# Editing a minibinder against arsenate reductase

Our starting design is a 71-residue minibinder that lays two of its three helices against a mostly helical patch of arsenate reductase from Sphingomonadales.

Target: MIHLYGIPNCDTVKKARVWLDKAGKAYTFHDYKKEGADPERVTRWIGTAGLDAVVNRKGTTYRALSDADKALAADSHTAAALLVQHPSIIKRPIAEHENGILVGFREDEWSAALL

Starting binder: SLKSALLDLLIIFIKLKRKAKKAGKKGWEKAMKEFFKAYKKVAEKEDEKEMKKLIKELKKMIKELIKLIKQ

Structure prediction before any mutation:
């Protein structure tokens, strides 16, 4: 079973959902902004994919953070606590599947992992 | 675990710091400085004793932020 995490109105999330439907892959979607980001799950994502893979540094929410908050986001021991408070800084979508996770939608990467 | 306890307390600390900042209470800046001073020892040594000290200090900073918000 595939679990897809993100924000429903995000273009990359929409593209991922269309791709999954077209590929005939069943999935459950989780809106982590509305439902909240689970700190244990976010910690696993960081541990599995790496901190730089999970943290979105290009968006307005990240750029508006104080230097102190950016330091929290740059440390693997503190980053999950910051991301829980600012879910929009988590890169999206994230797909959990039987063999690992995918962060961000890239058709070639998703085809290799899921097909 | 100590890492799980730290994570839970950090979530609370960040939430209260944000609340104090929105309320215009300047004491939140001091709380952030105190956190990083205590955290530096954990980051340098990565030992359980320093983690326990950080957790104790973080609980104190949380109480200070609660008092600050109530002022």
């Amino acid at each position: 079973m595939i679990h897809l995490y993100g924000i429903p109105n995000c273009d990359t999330v929409k593209k991922a959902r269309v791709w999954l439907d077209k590929a005939g892959k069943a999935y459950t979607f989780h809106d982590y902004k509305k439902e909240g980001a689970d700190p244990e799950r976010v910690t696993r994502w960081i541990g599995t994919a790496g901190l730089d893979a999970v943290v979105n540094r290009k968006g307005t929410t990240y750029r508006a953070l104080s230097d102190a908050d950016k330091a929290l986001a740059a440390d693997s021991h503190t980053a999950a606590a910051l991301l829980v408070q600012h879910p929009s800084i988590i890169k999206r979508p994230i797909a959990e599947h039987e063999n690992g996770i995918l962060v961000g939608f890239r058709e070639d990467e998703w085809s290799a992992a899921l097909l | 675990s100590l890492k799980s306890a730290l994570l839970d307390l950090l979530i609370i600390f960040i939430k209260l710091k944000r609340k104090a900042k929105k309320a215009g209470k300047k004491g939140w800046e001091k709380a952030m400085k105190e956190f990083f001073k205590a955290y530096k020892k954990v980051a340098e040594k990565e030992d359980e004793k320093e983690m326990k000290k950080l957790i104790k200090e973080l609980k104190k900073m949380i109480k200070e932020l609660i008092k600050l918000i109530k002022q």

The binder's first helix sets Leu7, Leu10, Ile11 and Ile14 around target Ala81, while its Lys17 and Arg18 make polar contacts. The second helix lines up Met32, Phe35, Phe36 and Tyr39 along the target from Ala68 to Thr78.

All structures and outcomes here are computed, and only experiments could confirm them. Each variant edits the baseline, meaning the best binder so far.

## Leu10 to Ile and Lys17 to Arg

Leu10 rests on target Thr78 and Ala81, and Lys17 forms a salt bridge with target Asp69. Are Ile and Arg here a good idea or a bad one?

A bad one: predicted binding drops sharply, and no reliable pose emerges. Even edits that preserve hydrophobicity and charge can be costly, though we cannot separate these two.

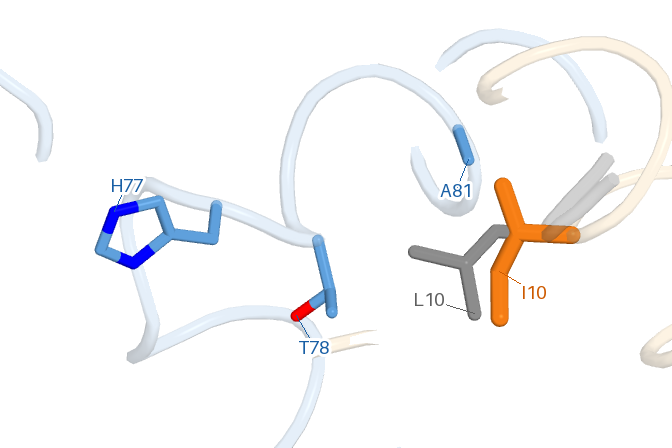
Leu10 to Ile, with the old side chain gray, the new one orange, and target His77, Thr78 and Ala81 blue. Here and below, any dashes link polar atoms that lie close in one sampled model; the text goes by what most predictions agree on, which may be fewer bonds.

## Lys17 to Arg and Tyr39 to His

Lys17 pairs with target Asp69, while Tyr39 hydrogen-bonds to target Asp75 and lies against it and Thr78. Is binding gained or reduced with Arg and His?

Greatly reduced, in the prediction, with no dependable placement. The shorter His may fail to reach Asp75, but Arg could also be responsible.

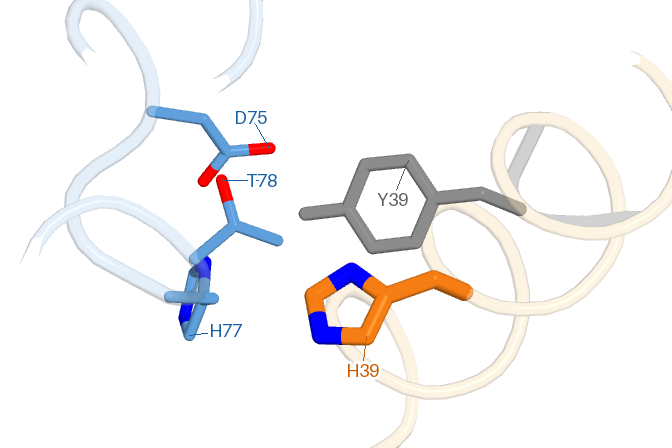
Tyr39 to His, beside target Asp75, His77 and Thr78.

## Ile14 to Leu and Met32 to Arg

Ile14 nestles among target Leu72, Ala81, Leu82 and Gln85, and Met32 touches target Ala68. Could Leu and Arg weaken the interaction?

Yes, it is predicted to weaken severely, leaving the pose uncertain. Reshaping a central side chain while putting charge at a nonpolar contact plausibly spoils the fit.

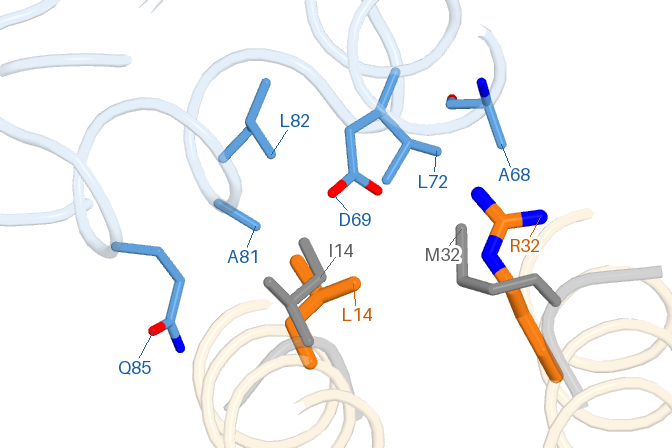
Ile14 to Leu and Met32 to Arg, with target Ala68, Leu72, Ala81, Leu82 and Gln85.

## Arg18 to Glu and Phe36 to Leu

Arg18 hydrogen-bonds to target Gln85 and leans on His86; Phe36 covers target Ala68, Ala71 and Leu72. So, Glu and Leu: good idea or bad?

Neither, really. Predicted binding holds about steady, and the baseline stays. Glu18 sits near the like charge of target Asp69, and Leu36 keeps only Leu72. Contacts shift elsewhere too, and a new salt bridge from binder Lys40 to target Asp75 may offset the losses.

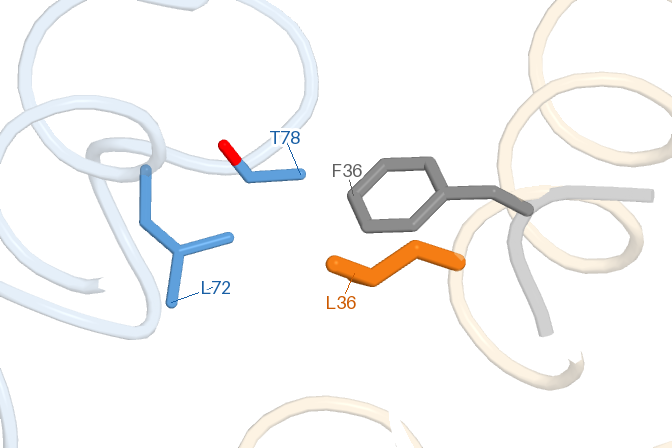
Phe36 to Leu near target Leu72 and Thr78, with the old binder laid onto the new pose.

## Ile14 to Leu and Met32 to Ile

Ile14 fills the space between target Leu72, Ala81, Leu82 and Gln85, and Met32 meets target Ala68. Do we gain or lose binding with Leu and Ile?

We lose predicted binding. Leu14 no longer reaches Leu82 or Gln85, and Ile32 only grazes Ala68. Being hydrophobic seems insufficient when the branching or length changes.

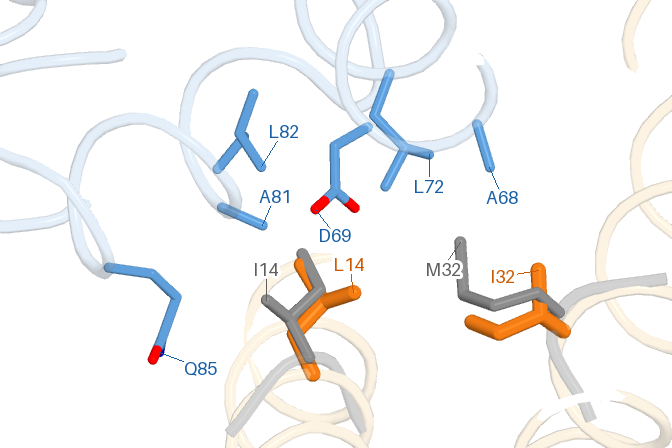
Ile14 to Leu and Met32 to Ile, with target Ala68, Leu72, Ala81, Leu82 and Gln85.

## Leu7 to Tyr and Tyr39 to His

Leu7 sits on target Pro39, Ala80 and Ala81, and the binder's Tyr39 holds target Asp75 and Thr78. Could Tyr and His loosen the interaction?

Yes, drastically, according to the model, which finds no convincing pose. Tyr7 may be too bulky, and His39 gives up the tyrosine hydroxyl; either could matter.

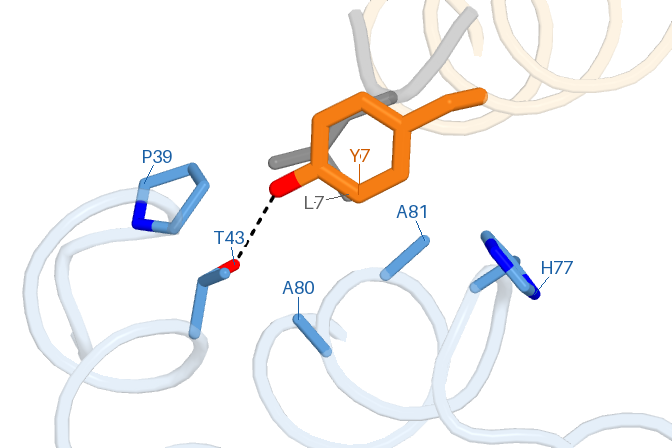
Leu7 to Tyr, near target Pro39, Ala80 and Ala81.

## Leu7 to Met and Lys17 to Arg

Leu7 touches target Pro39, Ala80 and Ala81, and Lys17 bridges to target Asp69. Is it a good idea to put in Met and Arg?

No, predicted binding drops. Both new residues keep the old partners, and binder Phe35 even adds target Thr78, so the contacts do not explain the decline.

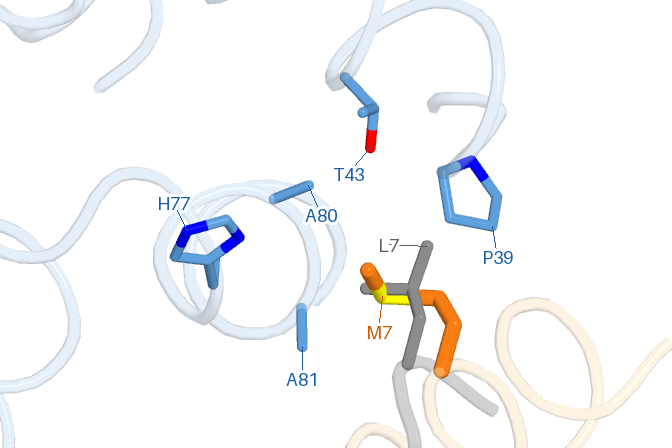
Leu7 to Met, near target Pro39, Ala80 and Ala81.

## Phe36 to Trp and Tyr39 to Trp

Phe36 lies over target Ala68, Ala71 and Leu72, and Tyr39 over target Asp75 and Thr78. Is binding gained or reduced with two tryptophans?

Computed binding is much reduced, and the binder has no trustworthy placement. Two larger rings a helical turn apart may crowd this surface.

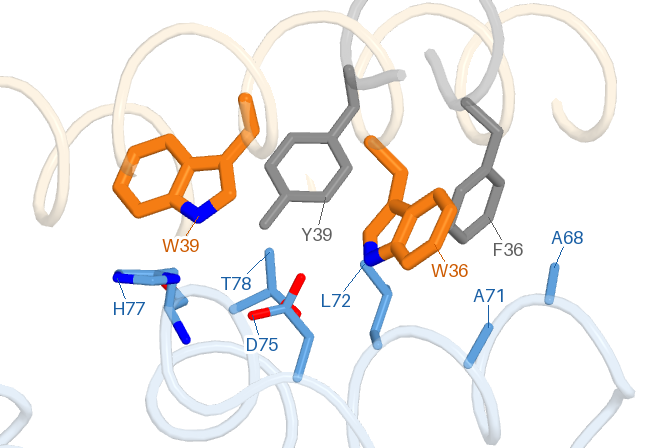
Phe36 to Trp and Tyr39 to Trp, with target Ala68, Ala71, Leu72, Asp75 and Thr78.

## Asp8 to Tyr and Ile66 to Lys

Neither Asp8, on the first helix, nor Ile66, on the third, has a steady target contact. Could Tyr and Lys weaken the interaction?

Unlikely; they are predicted to strengthen it, and both enter the baseline. Tyr8 lies against target Pro39 and Glu40 and hydrogen-bonds to the latter, while Lys66 makes no lasting contact. Replacing an acid near Glu40 with a ring that extends the interface is the likelier cause, though neither edit is tested alone.

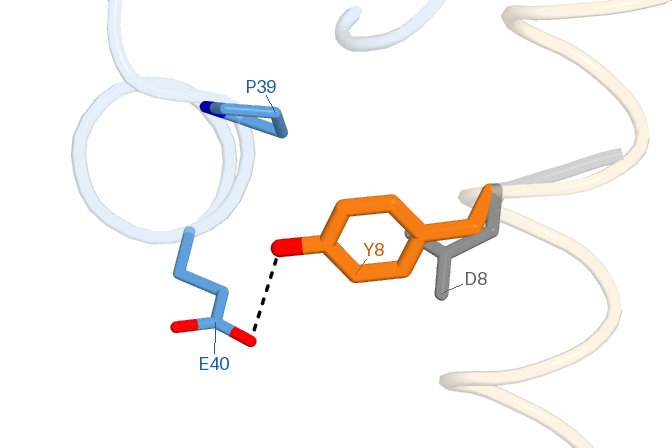
Asp8 to Tyr, beside target Pro39 and Glu40.

## Ser4 to Arg and Phe36 to Val

Ser4 just brushes target Glu40, while Phe36 spans target Ala68, Ala71 and Leu72. Arg and Val, then: good idea or bad?

Good idea: predicted affinity rises, and both edits join Tyr8 and Lys66 in the baseline. Arg4 forms a salt bridge with Glu40, while Val36 retains only Ala68. The new charge pair may outweigh the lost packing, or the smaller residue may itself help.

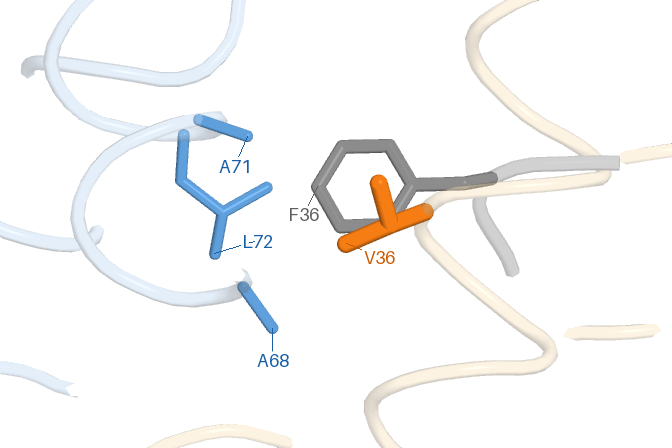
Phe36 to Val, facing target Ala68, Ala71 and Leu72.

## Lys17 to Arg and Lys33 to Ala

Lys17 pairs with target Asp69; Lys33, on the second helix, has no regular target partner. Is binding gained or reduced with Arg and Ala?

Sharply reduced, as modelled. The salt bridge survives, but binder Arg18 loses its packing against target Gln85, and binder Val36 leaves target Ala68. Arginine's broader tip may nudge the interface out of place.

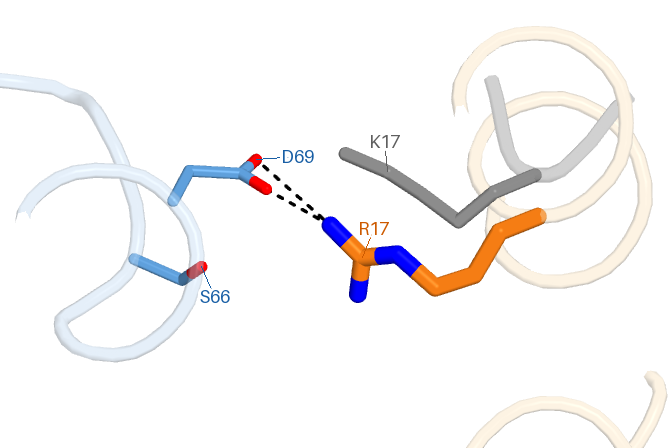
Lys17 to Arg, with target Ser66 and Asp69.

## Lys17 to Arg and Glu48 to Pro

Lys17 holds target Asp69, and Glu48 lies off the interface in the third helix. Could Arg and Pro weaken binding?

Yes, a large loss is predicted. Arg17 keeps the bridge and binder Tyr39 adds target His77, but binder Tyr8 loses its hydrogen bond and Val36 its packing. Proline can disturb a helix, though the recurring Arg17 is also suspect.

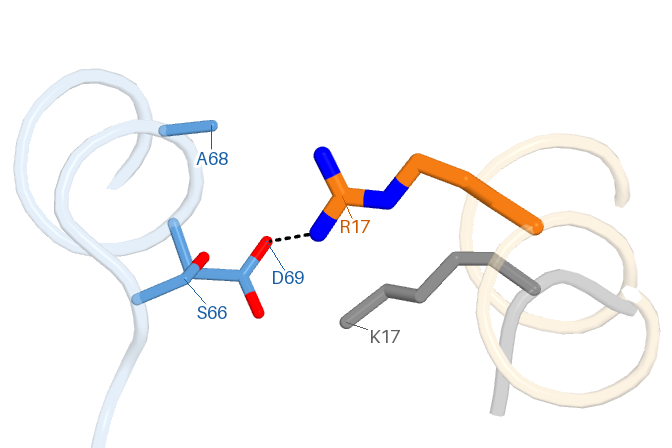
Lys17 to Arg, near target Ser66, Ala68 and Asp69.

## Lys33 to Ala and Glu44 to Lys

Neither of these second-helix residues steadily touches the target. Are Ala and Lys a good idea or a bad one?

Neither; expected binding stays about level, and the baseline stands. The new residues also stay clear of the target. Since Ala33 is tolerated here, Arg17 probably caused the loss when those two came together.

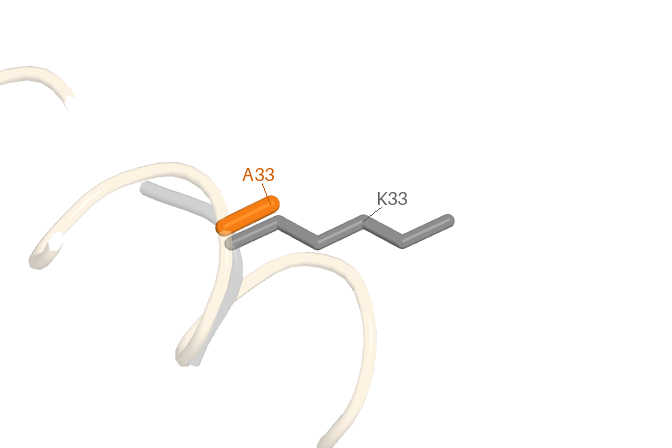
Lys33 to Ala, with no target residue close enough to draw.

## Arg18 to Tyr and Glu46 to Lys

Arg18 hydrogen-bonds to the side chain and backbone of target Gln85 and touches His86. Glu46, in a binder loop, has no steady contact. Do Tyr and Lys gain or lose binding?

Neither; the prediction is much the same, so we keep the baseline. Tyr18 still rests on target Gln85 and His86 and hydrogen-bonds to Asp69 and His86, while binder Ile11 loses its backbone bond to Gln85. One polar network seems to substitute for another.

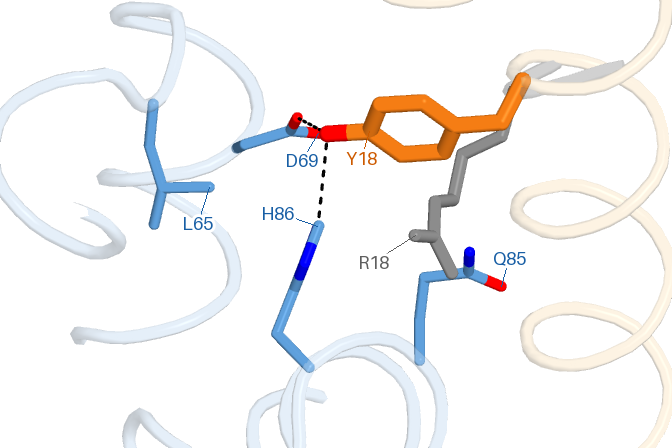
Arg18 to Tyr, among target Leu65, Asp69, Gln85 and His86.

## Leu10 to Met and Lys17 to Arg

Leu10 presses on target Thr78 and Ala81, and Lys17 meets target Asp69. Might Met and Arg weaken the interaction?

Yes, predicted binding falls steeply. Arg17 keeps its bridge, but Met10 only skims the target, and binder Tyr8 and Arg18 each lose a hydrogen bond. Looser packing by flexible Met may add to any cost of Arg17.

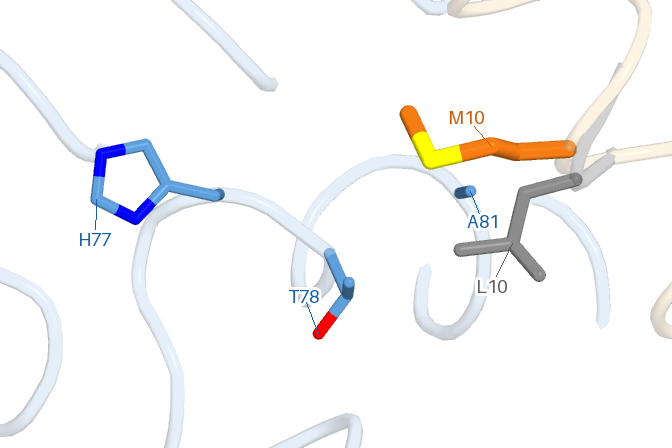
Leu10 to Met, beside target His77, Thr78 and Ala81.

## Ile11 to Trp and Tyr39 to Asn

Ile11 fits against target Pro39, Ala81 and Val84, with a backbone hydrogen bond to Gln85. Binder Tyr39 engages target Asp75 and Thr78. Trp and Asn: good idea or bad?

Bad idea; modelled binding plunges, with no settled pose. Trp may overfill its site, and Asn may be too short for its own.

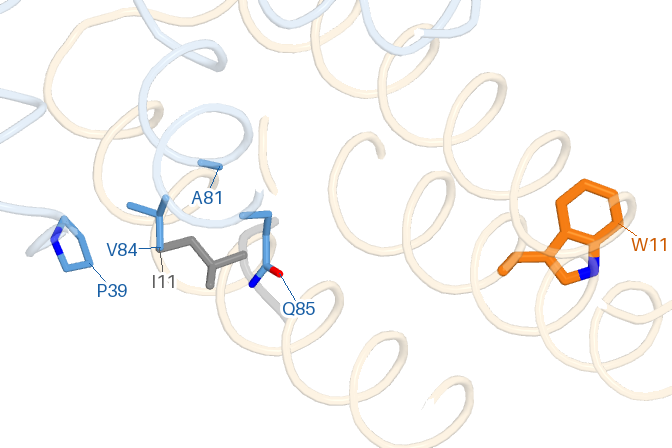
Ile11 to Trp, laid onto the earlier design's pose, with target Pro39, Ala81, Val84 and Gln85.

## Ile11 to Phe and Met32 to Ala

Ile11 contacts target Pro39, Ala81 and Val84, and Met32 now reaches both target Ala68 and Leu72. Is binding gained or reduced with Phe and Ala?

Heavily reduced, by computation, and the pose is unresolved. A ring may again crowd position 11, while Ala probably leaves a gap.

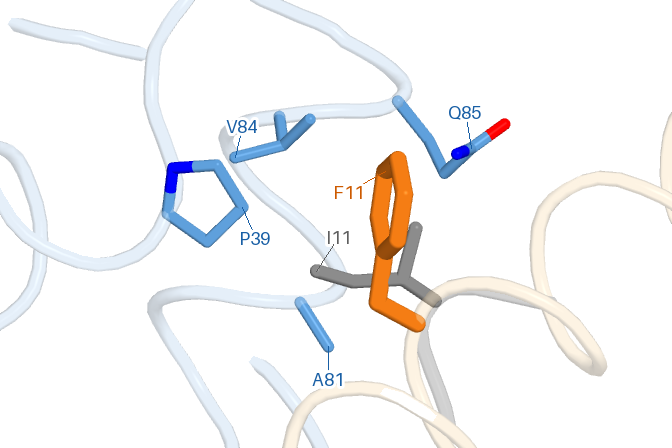
Ile11 to Phe, with target Pro39, Ala81, Val84 and Gln85.

## Tyr8 to Ile and Lys17 to Arg

Tyr8 covers target Pro39 and hydrogen-bonds to Glu40, while Lys17 pairs with target Asp69. Could Ile and Arg weaken binding?

Yes, it is expected to be far weaker. Ile8 makes no steady contact, and binder Arg18, Met32 and Phe35 each lose one, although Arg17 keeps its bridge and binder Lys40 gains one to target Asp75. Both edits may contribute.

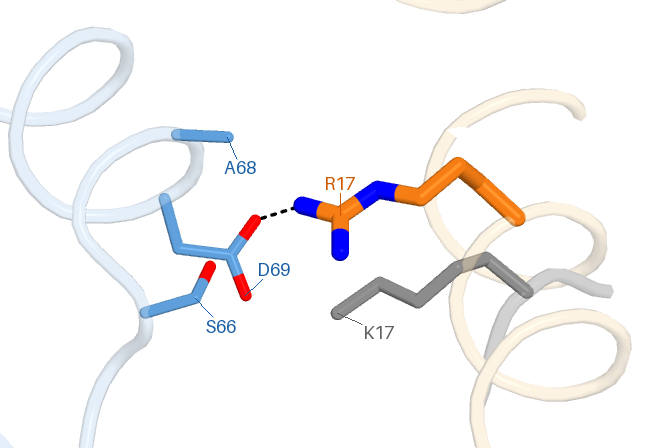
Lys17 to Arg, alongside target Ser66, Ala68 and Asp69.

## Leu10 to Tyr and Tyr39 to His

Leu10 lies on target Thr78 and Ala81, and Tyr39 on target Asp75 and Thr78. Would Tyr and His be a good idea?

No; predicted binding falls a long way, without a credible pose. Tyr10 may not fit, and His39 again accompanies a large loss, though never on its own.

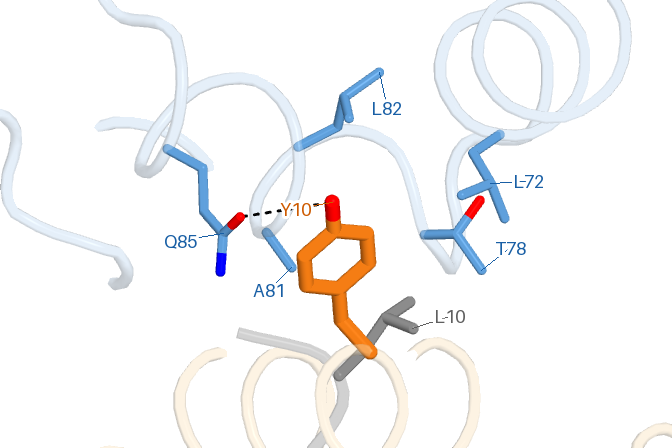
Leu10 to Tyr, with target Leu72, Thr78, Ala81, Leu82 and Gln85.

## The resulting design and what the target favors

The best design carries Ser4 to Arg, Asp8 to Tyr, Phe36 to Val and Ile66 to Lys, and is predicted to bind far better than the start.

Final binder: SLKRALLYLLIIFIKLKRKAKKAGKKGWEKAMKEFVKAYKKVAEKEDEKEMKKLIKELKKMIKELKKLIKQ

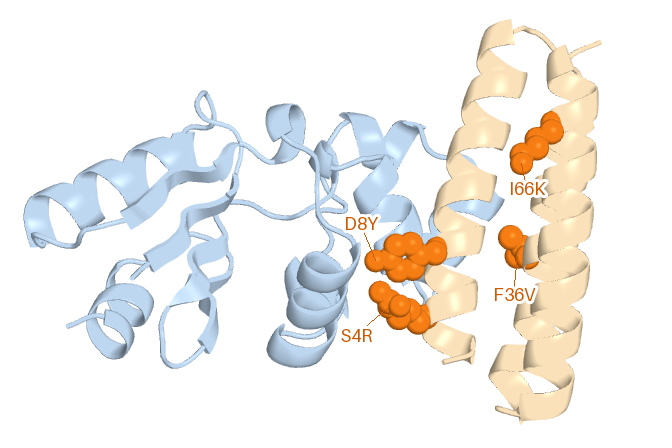
The whole final complex, with the target pale blue, the binder pale orange, and side chains that differ from the start as orange spheres.

The predictions favor an aliphatic core of binder Leu7, Leu10, Ile11 and Ile14 around target Ala81. Beside it, binder Met32 and Phe35 cover target Leu72, and binder Tyr39 offers a ring and a hydrogen bond to target Asp75. Both improvements extend the first helix's contacts toward target Glu40, with a positive side chain at binder position 4 and a hydrogen-bonding aromatic at 8, although each arrives with a second edit.

Opposite target Asp69, the predictions favor Lys17: every variant with Arg there fares worse, even when the salt bridge remains. Binder position 18 appears more forgiving, and position 36 accepts a smaller hydrophobic residue. The paired edits suggest avoiding aromatic rings at 7, 10 and 11, replacements for Ile14 or Met32, and His, Asn or Trp at 39. Overall, the modelled target prefers a binder that preserves the shape of its core and adds complementary contacts at the rim.